Side chains at the interface of a nanobody and YjbR

The target is a YjbR protein from Thermomonosporaceae, or possibly one domain of it: MVSDRRVGYLEALERELDTRGLVARVVRTRSGPAFLRVVNPEAASLAEDVTCAPVPETADHYFWWSWGERMHRVDDVGGAALKLAHVLQPLGGAGAAPGGREHSAAS

The binder is a nanobody with this starting sequence: QLQLVESGGGLVQAGGSMRLSCAASGSSDYYTTGWHRQAPGKQRELVAAIFFESTYYDDSVKGRFTISRDNTKNTVYLQMNSLKVEDTAVYYCARFYFSEGVKIYWGQGTQVTVSS

Folding the sequences together gives this model.
């Protein structure tokens, strides 16, 4: 039985995000699985909490957005990191426009 | 079994305010609470969600609605200000648990009617 599971996947994503200039930290919880808190240090209001959980029908693990939407399969951390970078970039999606995705903050 | 109870709906005039509550029995600290709404003939849509300090709002309600949590009461609130007729819908509370797998629990819904 190979260890991993959620923490291992979150730590792999943490390492990938570091190469992209995002600050990430695995947060362990008392009553549930760990999650990854991701912050763009160049835009302090841009942050996101990512969870890792299996889908019910196949037990395959995915990363999940804080609002409960499935983000990406865990065996492609590069793809997951790109989605997070896009959401948390001041120039998100447009390449030139400042600002973050509104999914990560109340206004 | 987790049970969600929505309250606070009703009739309100456009421009008015209303607060919805979603109280849960049983608990886990590791969940997302979301408010969804469904107008007649339309698909249910996510309106707002909260997970720890992270919040999400749909563009149609941003700046008018505020989601918040009171952990001592295991209750999540949706404060709705500057209500519009198009906000009329049944509002559902949902909780997404990320434990042994994603589990979604839905409340029964509360009607919000905004009259002009």
């Amino acid at each position: 039985m190979v260890s991993d599971r959620r923490v291992g996947y979150l730590e792999a994503l943490e390492r990938e995000l570091d190469t992209r200039g995002l600050v990430a930290r695995v947060v362990r919880t008392r009553s549930g699985p760990a999650f990854l808190r991701v912050v763009n240090p160049e835009a302090a209001s841009l942050a996101e909490d990512v969870t890792c959980a299996p889908v019910p029908e196949t037990a395959d693990h995915y990363f999940w957005w804080s609002w409960g939407e499935r983000m990406h399969r865990v065996d492609d951390v590069g793809g997951a990191a790109l989605k997070l970078a896009h959401v948390l970039q001041p120039l998100g999606g447009a390449g030139a426009a400042p600002g973050g995705r509104e999914h990560s903050a109340a206004s | 079994q987790l049970q969600l109870v929505e309250s606070g709906g009703g009739l309100v005039q456009a421009g008015g305010s209303m607060r919805l509550s979603c109280a849960a029995s049983g608990s886990s600290d590791y969940y997302t609470t979301g408010w969804h709404r469904q107008a007649p003939g339309k698909q249910r849509e996510l309106v707002a969600a909260i997970f720890f300090e992270s919040t999400y709002y749909d563009d149609s309600v941003k700046g008018r609605f505020t989601i918040s949590r009171d952990n001592t009461k295991n209750t999540v609130y949706l404060q709705m200000n500057s209500l519009k007729v198009e906000d009329t819908a049944v509002y559902y509370c949902a909780r997404f648990y990320f434990s042994e797998g994603v589990k979604i629990y839905w409340g029964q819904g509360t009607q919000v009617t905004v009259s002009s």

The site on the target spans strand residues including F35, R37, D49, T51, W64 and G68, the loop from T29 to P33, further loop residues such as P54, S66 and W67, and R6 in a helix. Numbering is sequential along each chain and follows no antibody scheme. All structures and mutation effects here are computed, not measured. Each trial is compared with the best design so far, called the parent.

What follows from mutating the binder with S54W in CDR2 and S99L in CDR3? The pair is predicted to weaken binding and is dropped. In the parent, S54 hydrogen-bonds to target D49, and the backbone of S99 bonds to target R6. The variant cannot be placed reliably. Tryptophan may be too bulky beside D49, but either mutation could be responsible.

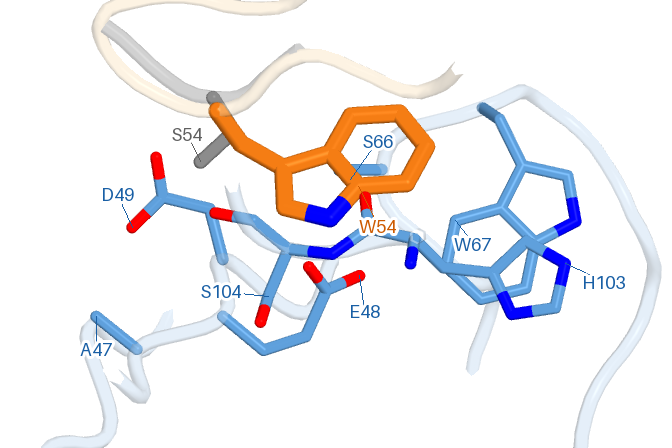
S54W is overlaid on the parent's pose near target D49 and S66, with the old side chain gray, the new one orange and the target blue. In every panel, a dashed line is a polar contact in that particular model; the discussion ignores those that don't recur across predictions.

How does S54T fare on its own? The modelled interface improves, and this variant becomes the parent. Threonine keeps the hydrogen bond to target D49, so the contacts do not explain the gain. Its added methyl group may help hold the hydroxyl in position.

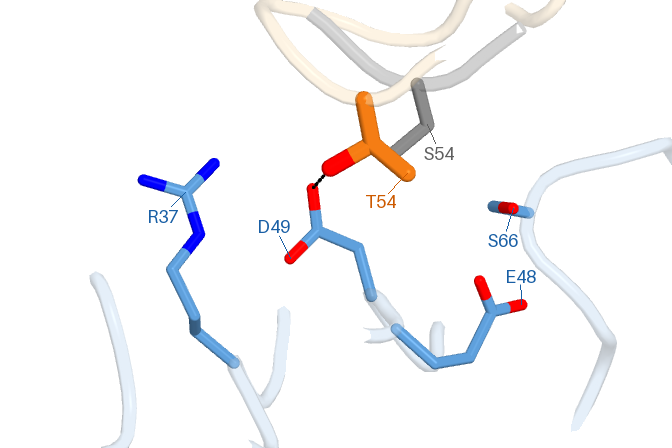
S54T is shown beside target R37, E48, D49 and S66.

What does G101M do in CDR3? Predicted binding is about the same, so glycine stays. Glycine only grazes target P54, whereas methionine rests against target P56. Binder K62 also gains a salt bridge to target E102, and binder F98 meets target A53. Extra contacts do not necessarily make a better design.

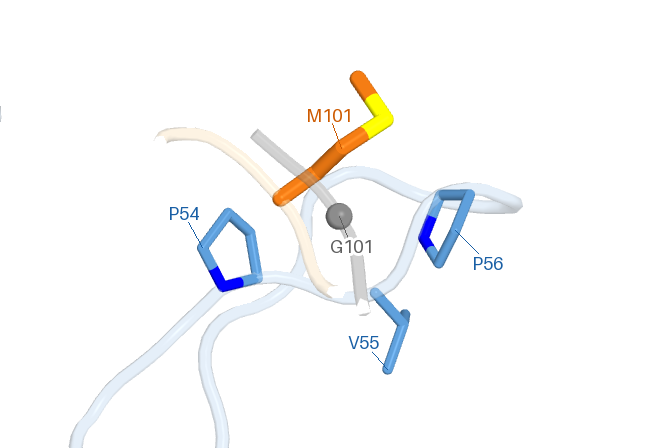
G101M is shown with target P54, V55 and P56.

What happens with T32S in CDR1 together with T54N? The variant underperforms badly in silico and is discarded. Both hydrogen bonds survive, to the target's S66 backbone and to D49. However, residue 32 stops touching target W67, and binder F51 loses target F35. Lost packing may be the cost, though neither mutation is tested separately.

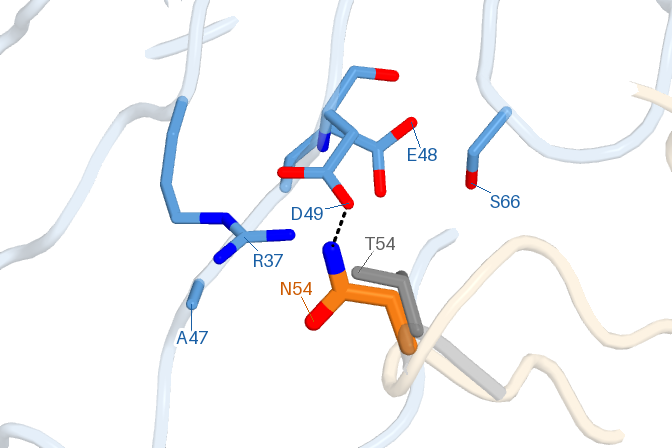
T54N appears among target R37, D49 and S66.

How do Y30Q in CDR1 and D58H in CDR2 compare with the parent? They leave predicted binding essentially level and are not kept. Tyrosine lies against target T29, G32 and P33, while glutamine touches only G32, and binder F98 picks up target A53. Neither residue at 58 engages the target consistently. The ring at 30 therefore seems dispensable.

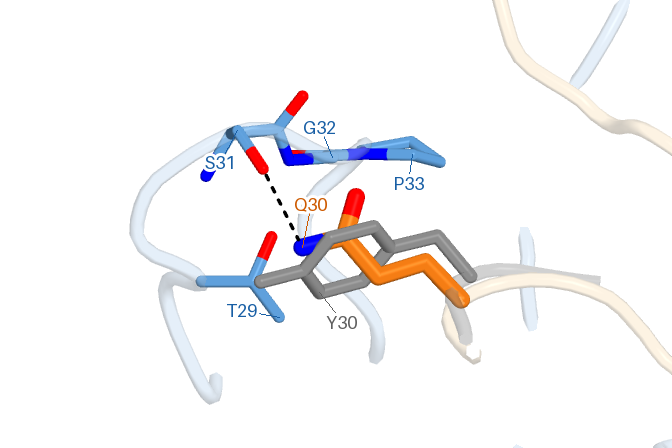
Y30Q is shown at target T29, S31, G32 and P33.

What is the effect of F96R and F98I in CDR3? The modelled interface deteriorates sharply, and the parent stands. F96 ordinarily contacts target G68, while F98 covers target T51, W64 and G68 and bonds to R6 through its backbone. The variant has no dependable binding pose. This largely uncharged patch may prefer flat rings to a charged or smaller, branched side chain.

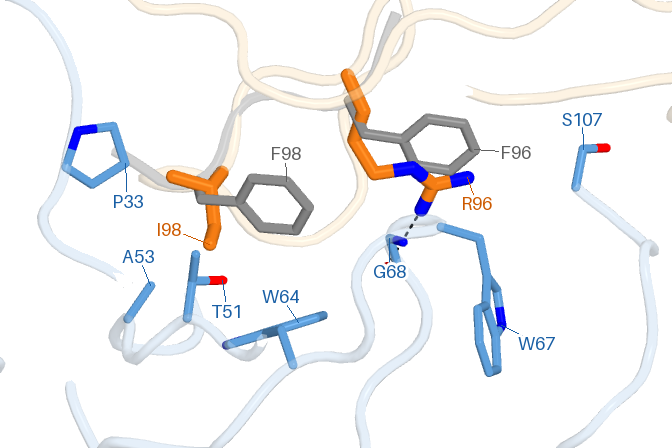
F96R and F98I are shown with target T51, W64 and G68.

What about Y30T combined with V102W in CDR3? This pair outperforms the parent in silico and replaces it. T30 retains only the contact with target P33. Like valine, W102 touches target W64 and shares a backbone hydrogen bond with P54, but it also bonds to the backbone of G68. Binder F98 gains target A53. The credit cannot be divided between the two mutations.

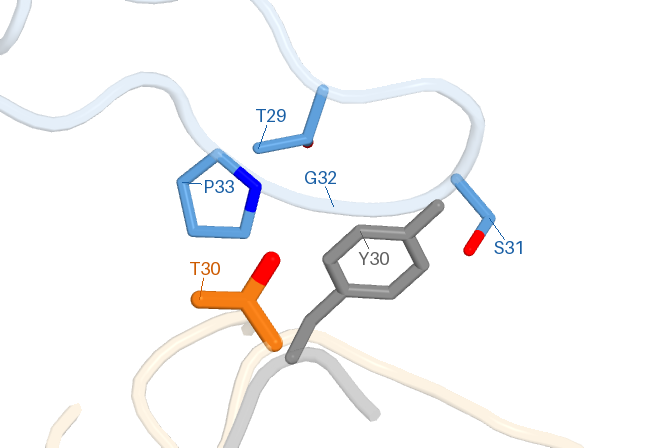
Y30T appears beside target T29, G32 and P33.

Where do S99D and W102V take the design? They are predicted to strengthen binding, and both carry forward. Residue 99 keeps its backbone bond to target R6. Valine still touches target W64 but, in this model, lacks tryptophan's bonds to P54 and G68. In CDR1, binder S27 and D29 gain hydrogen bonds to target S31, and D29 also bonds to R30. Aspartate's negative charge may suit the nearby R6, although no salt bridge appears.

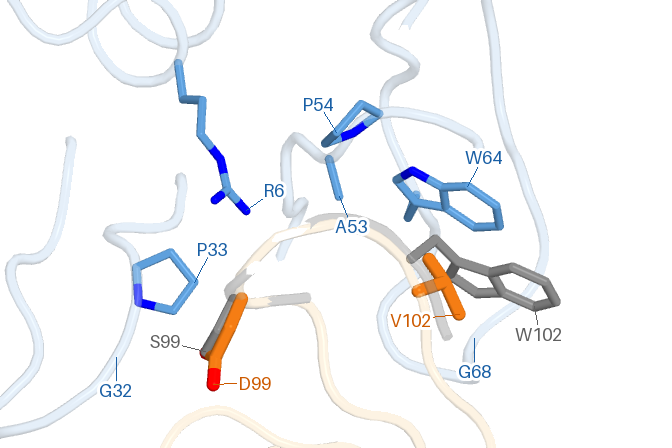
S99D and W102V are shown with target R6, P54, W64 and G68.

What comes of A49L in CDR2 with F98Q? Predicted binding weakens greatly, so neither is retained. The parent's small A49 sits against target W67, and F98 lies over target T51, A53 and W64. The variant's placement is too uncertain to read contacts from. Leucine might crowd W67, and polar glutamine might substitute poorly for a nonpolar ring.

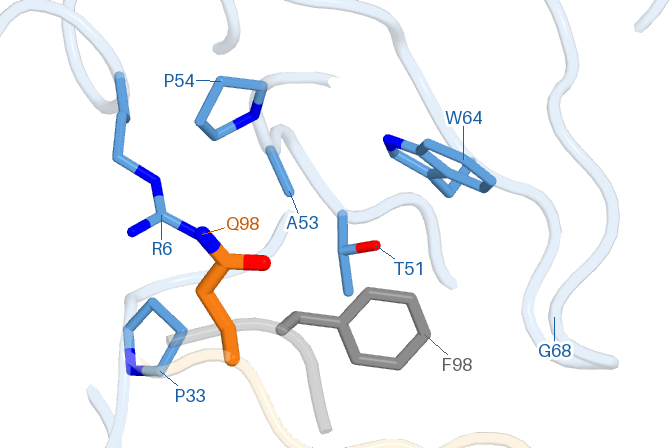
F98Q is overlaid on the parent's pose near target T51, A53 and W64.

How does the design respond to F98W and D99S? It performs about equally in silico, leaving the parent in place. Tryptophan keeps phenylalanine's contacts and adds target P33 and G68, while serine keeps the backbone bond to target R6. Binder D29, however, loses contacts with target S31 and G32. Both mutations could be neutral here, or a gain could offset a loss.

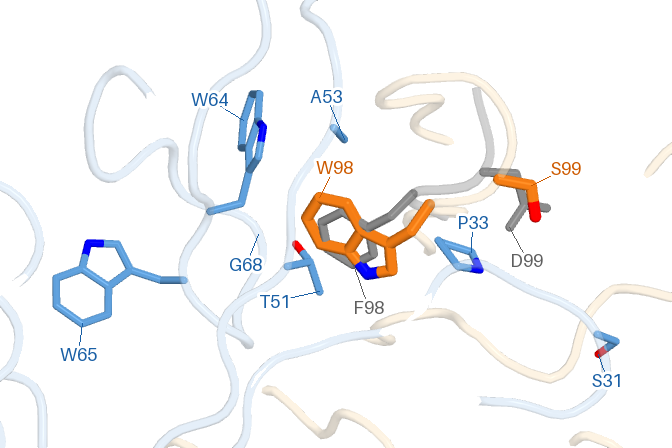
F98W and D99S appear with target P33, T51, W64 and G68.

What do F96Y and G101M do together? The modelled interface improves, giving a new parent. Tyrosine touches target G68 as phenylalanine does, and methionine lies against target P54 and P56, where glycine hardly reaches. Proline rings offer a nonpolar surface suited to methionine. Yet G101M alone is neutral in an earlier parent, so the benefit may come from Y96 or depend on the changed background.

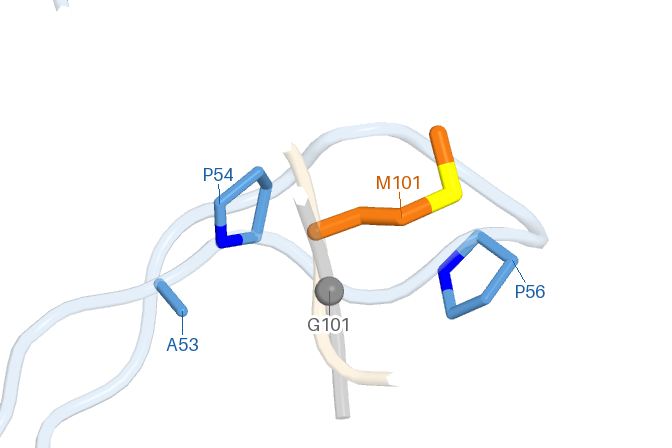
G101M is shown beside target A53, P54 and P56.

What results from T30W and T54V? The variant underperforms by a wide margin in silico and is set aside. In the parent, T30 hydrogen-bonds to target T29 and the P33 backbone, and T54 bonds to target D49. Their replacements still touch the target but make none of these bonds. Binder S27 and D29 also lose bonds to the target loop, suggesting that nonpolar contact cannot replace this polar network.

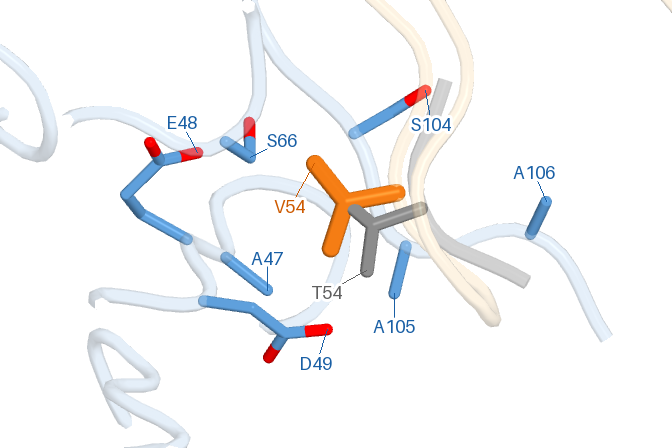
T54V appears among target A47, E48, D49 and S66.

How does D99S fare alongside M101G? The pair is predicted to weaken binding substantially, and the parent remains. Glycine gives up the packing against target P54 and P56. Serine preserves the backbone bond to target R6, but binder S27 and D29 lose bonds around target R30 and S31. Either loss could contribute.

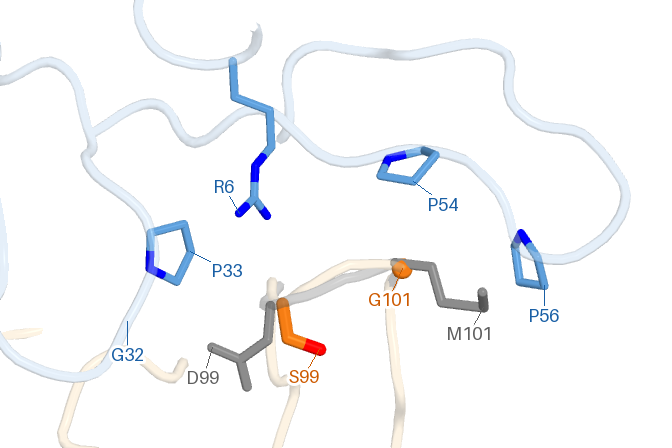
D99S and M101G are shown with target R6, P54 and P56.

What happens when D29T accompanies T54I? The modelled interface deteriorates severely, and both are dropped. D29 hydrogen-bonds to the backbone of target R30, S31 and G32, whereas threonine keeps only a bond to S31. A carboxylate is well suited to gathering backbone NH groups. Isoleucine touches target A47, D49 and S66 but has no hydroxyl to offer D49, so both mutations plausibly carry a cost.

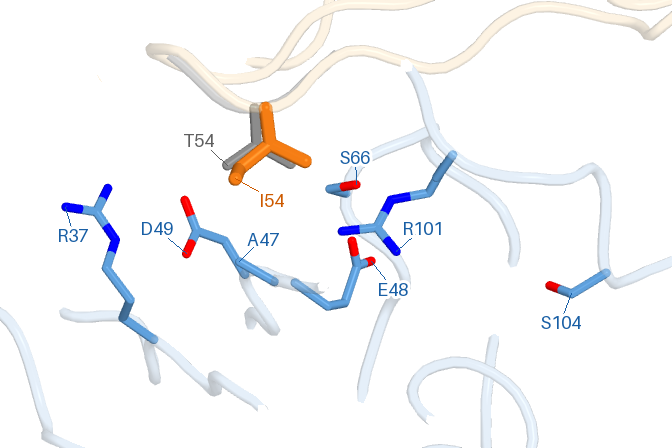
T54I is shown near target A47, D49 and S66.

What do E53W and T55H bring to CDR2? They are predicted to weaken binding greatly and are not adopted. The salt bridge from E53 to target R37 disappears, and tryptophan instead meets A106 and S107 at the end of the target chain. Residue 55, previously without a regular partner, gains a backbone bond to target S104. These contacts with a possibly flexible tail seem a poor exchange for the charge pair.

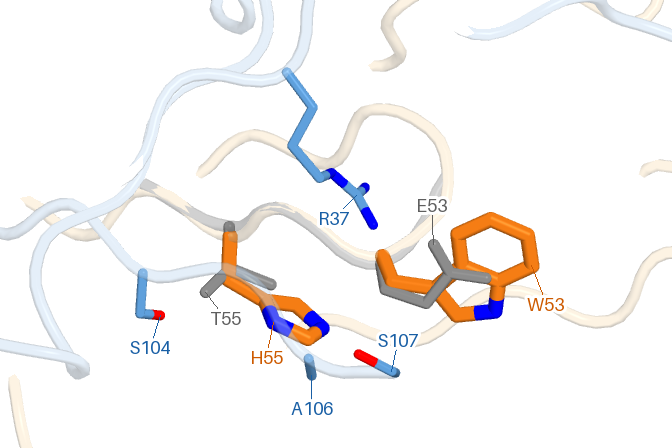
E53W and T55H appear with target R37, S104, A106 and S107.

What does D99S do by itself? It underperforms heavily in silico, so aspartate stays. The backbone bond to target R6 persists, but binder D29 loses its bonds to the backbone of target R30, S31 and G32. D99 may support CDR1 indirectly, by a route the contacts do not reveal. The same mutation is tolerated alongside F98W in an earlier parent, perhaps because the larger ring compensates.

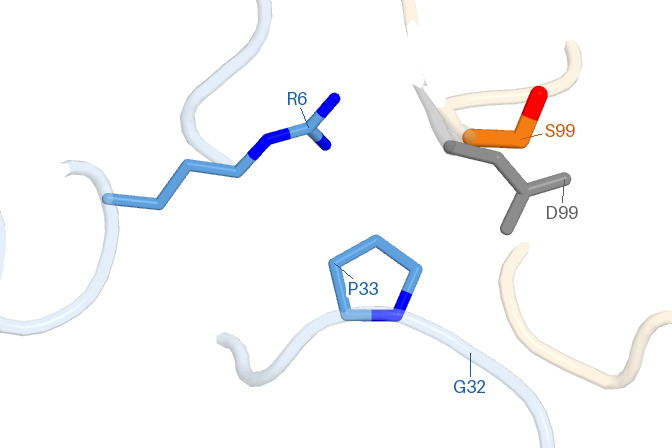
D99S is shown with target R6, G32 and P33.

The best design carries Y30T, S54T, F96Y, S99D and G101M. It far outperforms the start in silico, and its interface is predicted with confidence: QLQLVESGGGLVQAGGSMRLSCAASGSSDTYTTGWHRQAPGKQRELVAAIFFETTYYDDSVKGRFTISRDNTKNTVYLQMNSLKVEDTAVYYCARYYFDEMVKIYWGQGTQVTVSS

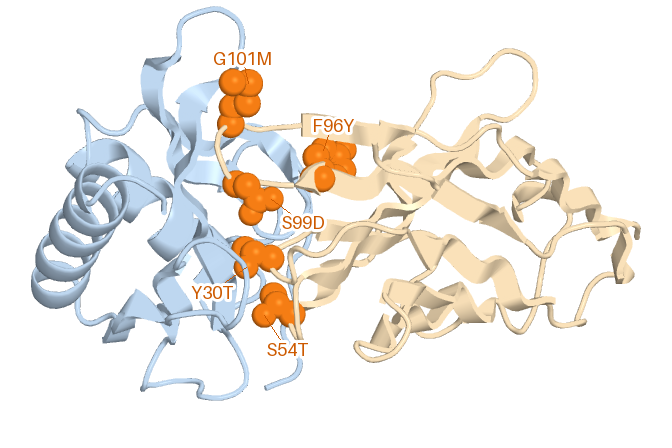
The final complex is shown with the target pale blue, the binder pale orange and side chains that differ from the start as orange spheres.

Against this target, the predictions favor compact polar side chains at the binder's hydrogen-bonding positions: aspartate at 29 and threonine at 30 for the target's T29 to P33 loop, and threonine at 32 and 54 for target S66 and D49. They also favor acidic residues near the target's arginines, with E53 facing R37 and D99 near R6. T54 and D99 have the clearest support, because single mutations isolate them.

Nonpolar contacts complete the modelled interface. Binder L46, A49 and Y56 meet target W67, and binder F51 and F52 cover target F35, though most of these go untested. In CDR3, the predictions favor aromatic rings at 96 and 98 over the target's G68 and W64 patch, with valine sufficient at 102 and methionine at 101, alongside Y96, reaching the target's prolines. On the evidence of paired mutations, they disfavor removing those rings, enlarging residue 49, giving up the acids at 29 or 53, or placing a side chain without a hydroxyl at 54.